# Reshaping a nanobody against DNA polymerase III subunit chi

The target is the chi subunit of DNA polymerase III from Burkholderiales: MTLHVSFYSDAADPLHFACRLIRRALASGKPVGVCVDAAQATRLDELLWSFDAAEFIPHRRWDGATAPAPGEVLLVDDAARLPHRGLLLNLRDDMPSDALAFERVLEVIGQAPERVQAGRARYRVYQQSGAKLDHFSAAG

The starting binder is a nanobody: QVQLVESGGGLVRTGGSLRLSCAASGSTSGLGGMKWYRQAPGLQREWIATIDNKGDVDYASSVEGRFTGSRENEETVYLYLNNLEPEDTAVYYCEVTNWVTDETYWGQGTQVTVSS

A model of the two together, with the target as the first chain:
Amino acid sequence: MTLHVSFYSDAADPLHFACRLIRRALASGKPVGVCVDAAQATRLDELLWSFDAAEFIPHRRWDGATAPAPGEVLLVDDAARLPHRGLLLNLRDDMPSDALAFERVLEVIGQAPERVQAGRARYRVYQQSGAKLDHFSAAG
Amino acid sequence: QVQLVESGGGLVRTGGSLRLSCAASGSTSGLGGMKWYRQAPGLQREWIATIDNKGDVDYASSVEGRFTGSRENEETVYLYLNNLEPEDTAVYYCEVTNWVTDETYWGQGTQVTVSS
């Protein structure tokens, strides 16, 4: 099985773009996890609550124990903590732990130069690991 | 590292059509959307279309409705030139930037000449 990684570069508002990607990822019917640091997790949680009042996105910070509801998005600071290996959305600069075990990884890259450099480094790691890679613009 | 080769140019009468192609070879991982430009004699190079990796196309207003871009695969795109006019006479170039390396590549160009 070959990991599929999609990079979305040049995002002006990476967390808002991530909300749109999460909604699309949920349409696949596969479990979705988000790897995000604690500060951004707070902001993402707020955005997910208010992102679309008509189509609420079930989500919570993963507690390690309580079985998730179907379609519930889990927020973690370490991808290895997820109880599944379905779809992973990465918002951290670090290479996600256990990344190659996931069915698919979605990488959202903001515009700040350090974010771009970190994203390019992860791209090279995925490439060297034999992953199928796609690249799209998140501008606009 | 990456070579871009345009083809399909030639001489055509006003109202005619051509299909241009751009093929990338070499280290093609990480390439962004492929862009088409043209340069008429004595003028600056003009952006005319961008074909992204999903196959979606943005056009310059000067060619919208007459030119159609499409993507065959990760390495090859086409530009269909319809209802050509003498003002479309130019060398047509493709261009791509590798997102990972930030390097930009240009082809050598293909001449399109539209006669009255």
């Amino acid at each position: 099985m070959t990991l599929h990684v999609s990079f979305y570069s040049d995002a002006a508002d990476p967390l808002h773009f991530a909300c749109r990607l999460i909604r699309r990822a949920l349409a696949s019917g596969k479990p979705v996890g988000v790897c995000v640091d604690a500060a951004q997790a707070t902001r993402l949680d707020e955005l997910l609550w208010s992102f679309d009042a008509a189509e609420f996105i079930p989500h919570r910070r993963w507690d390690g124990a309580t079985a998730p509801a179907p379609g519930e998005v889990l927020l973690v600071d370490d991808a290895a903590r997820l109880p599944h290996r379905g779809l992973l959305l990465n918002l951290r600069d670090d290479m996600p732990s256990d990344a190659l075990a996931f069915e698919r990884v979605l990488e959202v890259i903001g515009q700040a130069p350090e974010r771009v450099q970190a994203g390019r480094a992860r791209y090279r790691v995925y490439q060297q690991s034999g992953a199928k890679l796609d690249h799209f613009s998140a501008a606009g | 590292q990456v070579q871009l080769v345009e083809s399909g140019g030639g001489l055509v009468r006003t109202g005619g059509s051509l299909r241009l192609s751009c093929a990338a070879s070499g280290s093609t991982s990480g390439l962004g959307g492929m862009k088409w430009y043209r340069q008429a004699p004595g003028l600056q190079r003009e952006w005319i279309a961008t074909i992204d990796n999903k196959g979606d196309v943005d056009y310059a207003s000067s060619v919208e409705g007459r030119f159609t871009g499409s993507r065959e695969n990760e390495e090859t795109v086409y530009l269909y030139l319809n209802n050509l006019e003498p003002e479309d006479t130019a060398v047509y170039y493709c261009e791509v930037t590798n997102w990972v390396t930030d390097e930009t590549y240009w082809g050598q160009g293909t001449q399109v000449t539209v006669s009255s």

The site spans a target helix bearing Arg120, Tyr123, Arg124 and Gln127, and a strand bearing His135 and Phe136. The nanobody's CDR3 loop sets Trp99 between them, with CDR1 and CDR2 alongside.

Every structure and binding effect here is computed, not measured. Numbering runs sequentially along each chain, with no antibody scheme. Substitutions are always in the binder, and each mutant is built on the best design so far, called the template.

## 1. S29N and V100A

Ser29 in CDR1 hydrogen-bonds to the target's Tyr123 and Gln127. Val100 in CDR3 rests on target Tyr123 and Arg124, its backbone bonding to Arg120 and Arg124. Which way, if any, do S29N and V100A move predicted binding?

Sharply upward, making this the template. Asn29 bonds to the target backbone at Ala131 and Leu133, while Ala100 keeps the Arg120 and Tyr123 contacts. The binder's Gly30 also pairs with Leu133, and its Glu74 forms a salt bridge with Lys132. Anchoring CDR1 to the strand probably helps, though either substitution could be responsible.

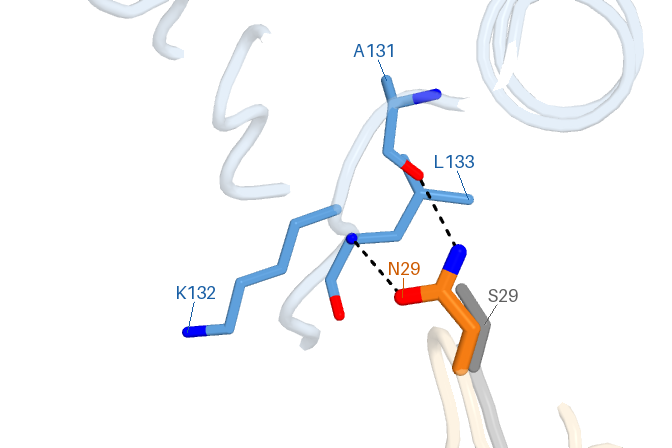
S29N beside target Ala131, Lys132 and Leu133, with the old binder laid onto the new pose (old side chain gray, new orange, target residues blue). The close-ups each come from a single predicted structure, whose polar contacts are dashed; the text counts only contacts that most of the models share.

## 2. N29Y, N98D and A100T

Asn29 holds the target's strand, Asn98 in CDR3 grazes its Tyr123, and Ala100 packs against that ring. Is the binder predicted to be worse after N29Y, N98D and A100T?

Yes, much worse, with no reliable pose. Losing the amide at 29 is one plausible cause among three.

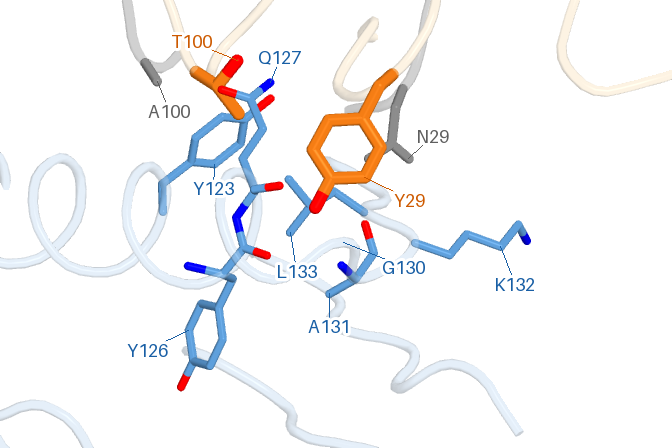
N29Y and A100T laid onto the template's pose, near target Tyr123, Gln127 and Leu133.

## 3. N29T

Asn29 bonds to the backbone of target Ala131 and Leu133. Is N29T alone a predicted upgrade?

No, a steep downgrade, and the binder finds no convincing placement. Threonine is polar too, but its short, branched side chain probably cannot reproduce the amide's bonds.

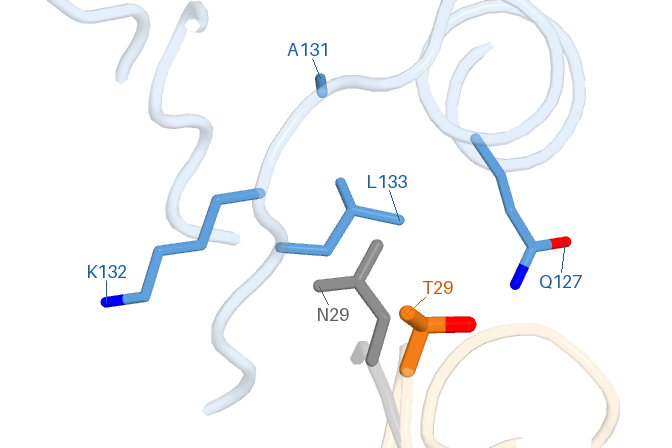
N29T laid onto the template's pose, beside target Ala131, Lys132 and Leu133.

## 4. A100G

Ala100 touches the target's Tyr123 and bonds through its backbone to Arg120. True or false: A100G costs some predicted binding.

False; it gains, and becomes the template. Gly100 only brushes the helix, but binder Asn98 now bonds to Tyr123 and binder Asp102 packs against Arg120. Removing the methyl group may let CDR3 settle more comfortably.

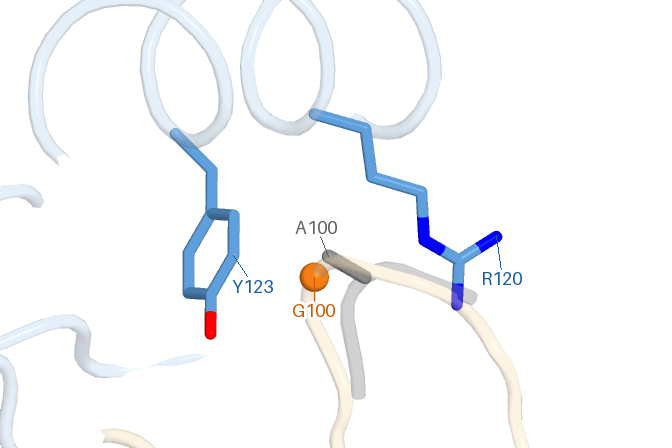
A100G beside target Arg120 and Tyr123.

## 5. G32L, N53D and G100S

Gly32 in CDR1 skims the target's His135, and Gly100 skims the helix. Asn53 in CDR2 bonds to the His135 backbone and touches Phe136. Would one anticipate weaker binding with G32L, N53D and G100S?

Yes, far weaker binding is predicted, with no dependable pose. Asp53 could be repelled by the target's Asp134, or either glycine replacement could crowd its loop.

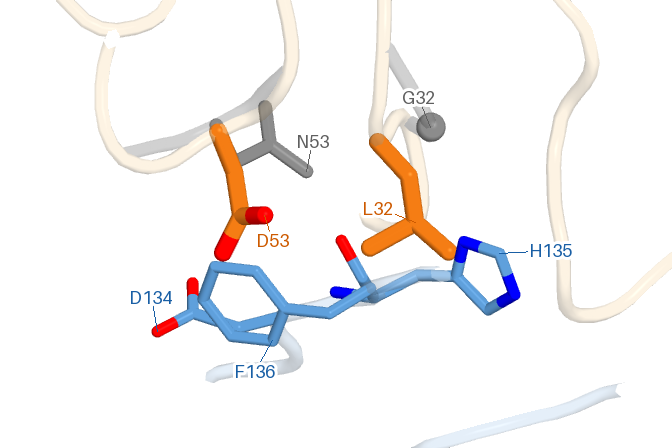
N53D and G32L laid onto the template's pose, near target Asp134, His135 and Phe136.

## 6. N98S, G100R and D102T

Asn98 bonds to target Tyr123, Gly100 lies by the helix, and Asp102 forms a salt bridge with target Arg120. Where do N98S, G100R and D102T send predicted binding?

Far downward, leaving the pose uncertain. Removing an acid and adding a base probably suits this arginine-rich helix poorly.

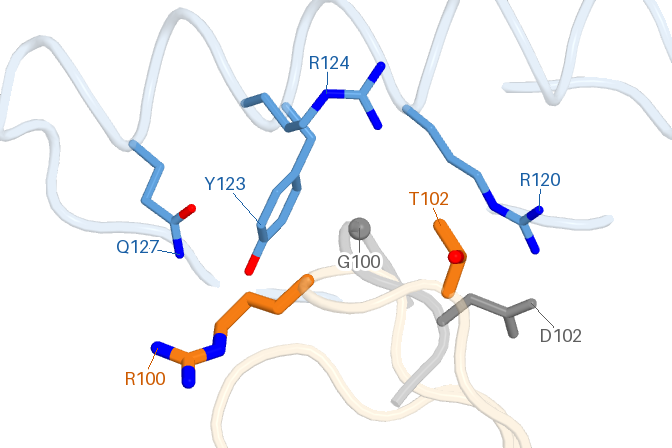
D102T and G100R near target Arg120, Tyr123 and Arg124.

## 7. G32A, N53G and N98G

Gly32 and Asn53 sit by the target's His135, and Asn98 bonds to its Tyr123. Do G32A, N53G and N98G make a worse binder than the template?

Yes, predicted binding falls heavily and no clear pose emerges. Two hydrogen-bonding side chains disappear, and the new glycines may loosen their loops.

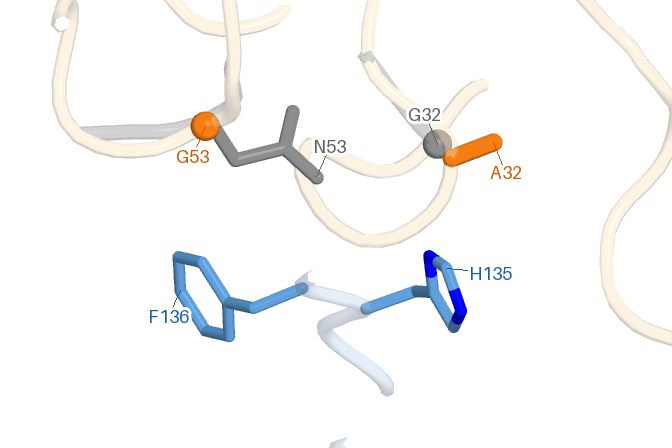
N53G and G32A laid onto the template's pose, beside target His135 and Phe136.

## 8. N29S and G100P

Asn29 grips the target's strand, while Gly100 lightly meets its Arg120 and Tyr123. Do N29S and G100P amount to an upgrade?

No, a large predicted downgrade. Pro100 packs on Tyr123, but Ser29 makes only glancing contact. Binder Gly30, Glu74 and Asn98 lose their bonds to Leu133, Lys132 and Tyr123, respectively. Serine may be too short, and proline may constrain CDR3.

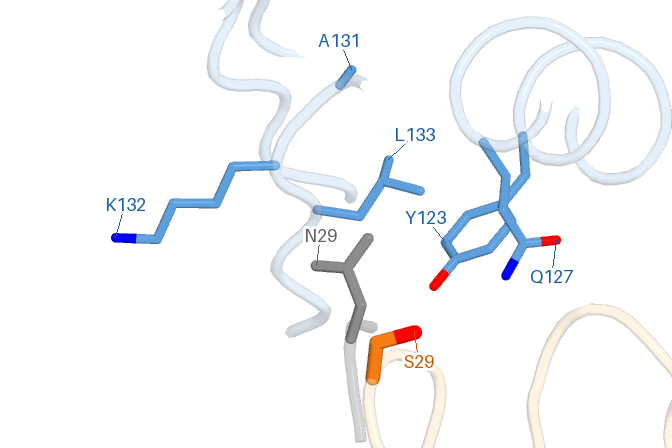
N29S near target Tyr123, Gln127, Ala131 and Leu133.

## 9. N53T, K54R and T101Y

In CDR2, Asn53 bonds to the target's His135 backbone, and both it and Lys54 touch Phe136. Thr101 in CDR3 grazes target Tyr123. True or false: N53T, K54R and T101Y cost predicted binding.

False; it improves, giving a new template in a shifted pose. Thr53 bonds to target His4 and Asp134, Arg54 packs on His4 and Arg104 despite the latter's like charge, and Tyr101 lies against Arg124. Binder Asn29 releases its strand bonds, and Asn98 switches to Gln127. The new contacts apparently outweigh the losses, though no substitution is tested alone.

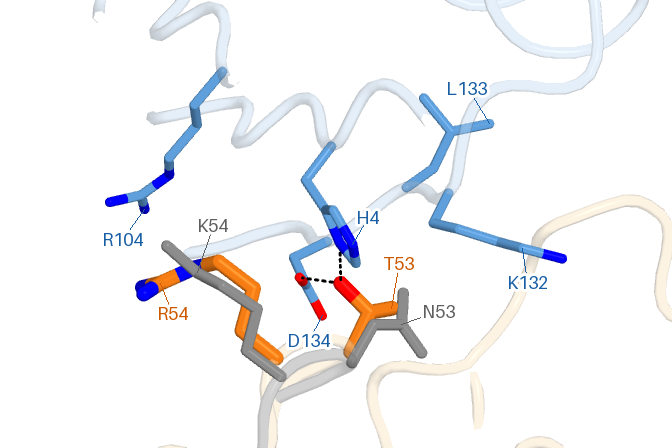
N53T and K54R near target His4, Arg104 and Asp134, with the old binder laid onto the new pose.

## 10. G30K and G100D

Gly30 and Gly100 make backbone hydrogen bonds to the target's Leu133 and Arg124, respectively. Should we expect G30K and G100D to weaken binding?

Yes, drastically, and the model cannot place the binder with confidence. The charges look reasonable beside this target, at least for an aspartate among arginines, but such close backbone contacts may leave little room for side chains.

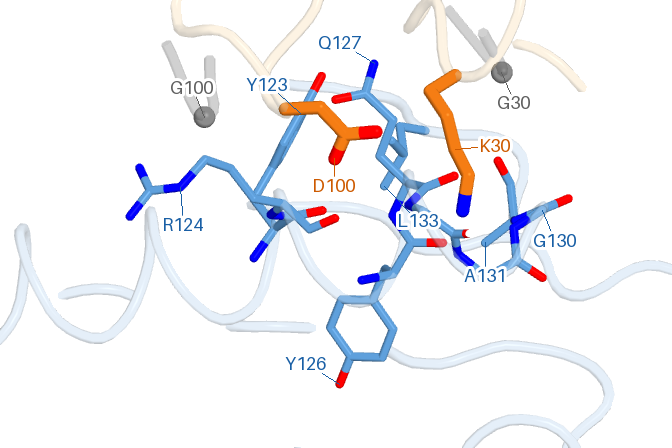
G100D and G30K laid onto the template's pose, near target Tyr123, Arg124 and Leu133.

## 11. T28L and D58W

Thr28 in CDR1 just reaches the target's Gln127, and Asp58 in CDR2 just reaches its Phe136. In what direction do T28L and D58W move predicted binding?

Upward, and both enter the template. Trp58 packs on target Arg24 and Phe136, and binder Thr97 gains contact with His135. Leu28 has no lasting contact, so the broad indole ring is the likelier contributor.

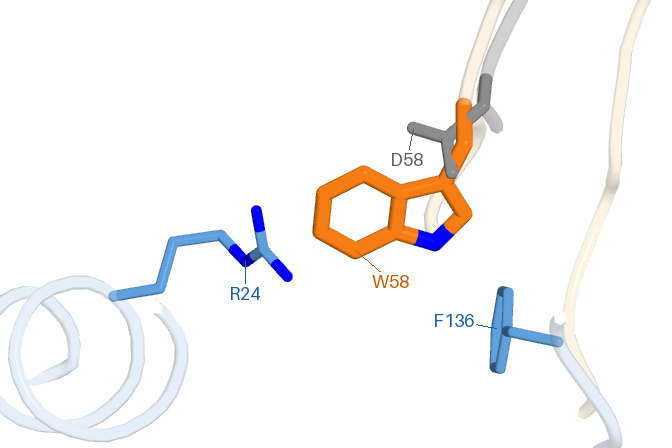
D58W beside target Arg24 and Phe136.

## 12. L31I, G33S and D52Y

In CDR1, Leu31 packs on target Tyr123 and Gly33 skims Leu133 and Asp134. Asp52 in CDR2 sits against that same acidic Asp134. Is the binder worse after L31I, G33S and D52Y?

Yes, far worse in the prediction. Tyr52 removes the like-charge pairing and packs on Asp134 and Phe136, while Ser33 still hardly touches. But Ile31 loses Tyr123, and binder Thr53 and Thr97 lose bonds to His4 and Tyr123. Those losses may outweigh the relief.

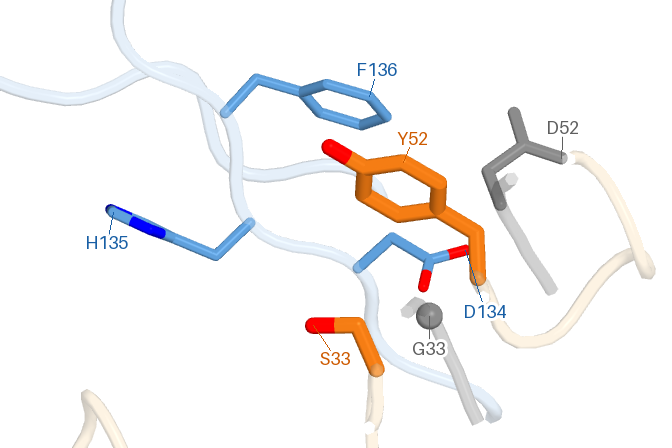
D52Y and G33S near target Asp134, His135 and Phe136.

## 13. W58S and N98H

Trp58 covers the target's Arg24 and Phe136, and Asn98 bonds to its Gln127. Are W58S and N98H an upgrade?

No, a major predicted downgrade. Ser58 keeps no steady contact and His98 only grazes the helix. As the pose shifts, binder Asn29 regains its strand bonds but binder Lys35 loses its bonds to His135. Giving up two anchors at once probably explains the drop.

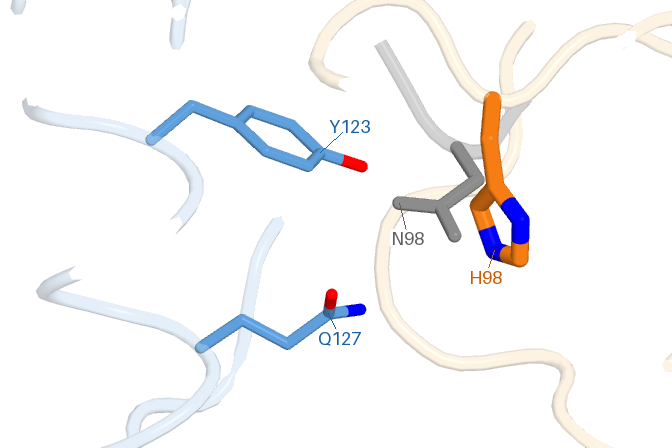
N98H beside target Tyr123 and Gln127.

## 14. D52H, Y101F and D102E

Asp52 abuts target Asp134, Tyr101 rests on Arg124, and Asp102 pairs with Arg120. True or false: D52H, Y101F and D102E cost predicted binding.

True, a great deal, and no trustworthy pose remains. Two of these substitutions are conservative and the other removes a like charge, so the contacts offer no clear explanation.

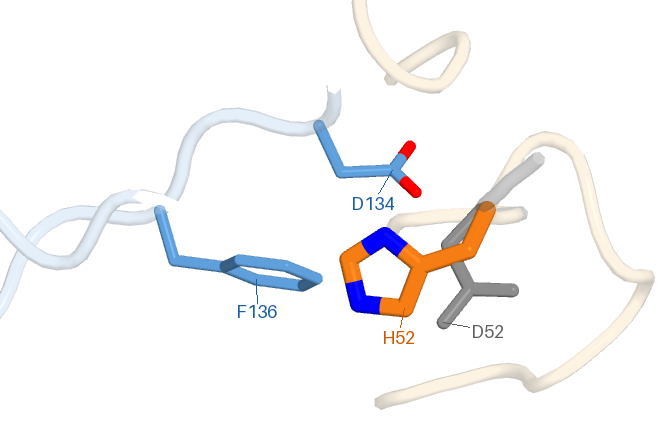
D52H laid onto the template's pose, beside target Asp134 and Phe136.

## 15. R54F and G100L

Arg54 packs on target His4 and Arg104, and the Gly100 backbone bonds to Arg124. Would one anticipate weaker binding from R54F and G100L?

Yes, much weaker binding is expected. Phe54 keeps His4, Leu100 packs along the helix, and binder Asp52 gains a salt bridge with Arg104. However, binder Asn29 leaves Gln127 and Gly30 loses Leu133. Bulk at 100 may displace CDR1, though Phe54 could share the blame.

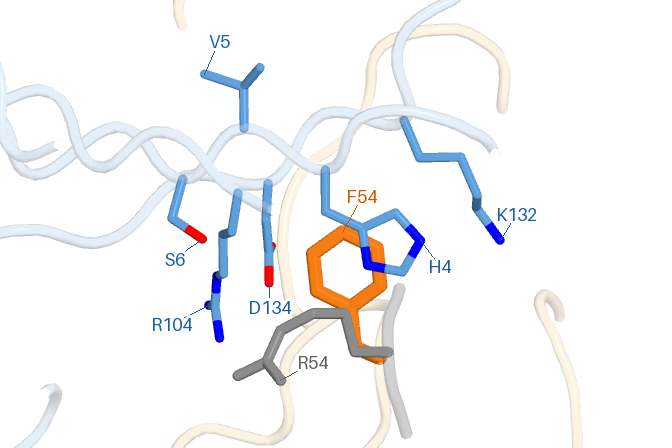
R54F near target His4, Arg104 and Asp134.

## What this target wants

The best design is mutant 11, carrying T28L, S29N, N53T, K54R, D58W, V100G and T101Y. It has a confidently modelled interface and is predicted to bind far better than the start.

Its sequence is: QVQLVESGGGLVRTGGSLRLSCAASGSLNGLGGMKWYRQAPGLQREWIATIDTRGDVWYASSVEGRFTGSRENEETVYLYLNNLEPEDTAVYYCEVTNWGYDETYWGQGTQVTVSS

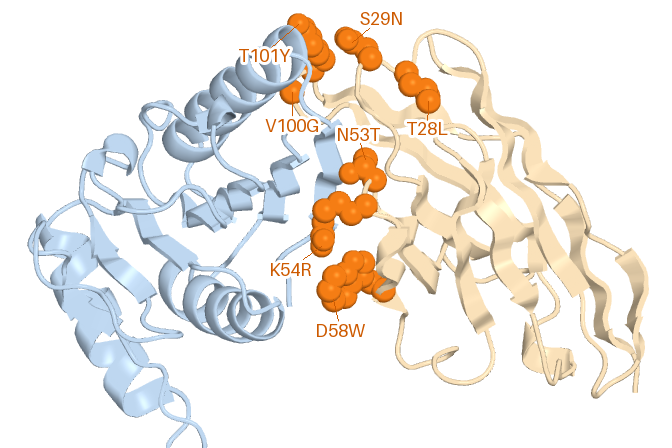
The whole final complex, target pale blue and binder pale orange, with side chains that differ from the start as orange spheres.

At the center, the predictions favor a large aromatic residue: Trp99, never varied, packs among the target's Phe7, Ile109, Tyr123 and His135. Along the helix, they favor the binder's glycine at 100, amides at 29 and 98 for Gln127, Leu31 on Tyr123, Tyr101 on Arg124 and Asp102 opposite Arg120.

On the target's sheet, they favor the binder's Gly30 against Leu133, Lys35 bonding to His135, a small polar Thr53 for His4 and Asp134, Arg54 over His4, Trp58 over Phe136 and Arg24, and Glu74 opposite Lys132.

They disfavor replacing Asn29, adding side chains at 100 or to the CDR1 glycines, and adding positive charge by the helix. Even the awkward-looking Asp52 seems best left alone. Only N29T and A100G were tested singly, so the other preferences are less certain.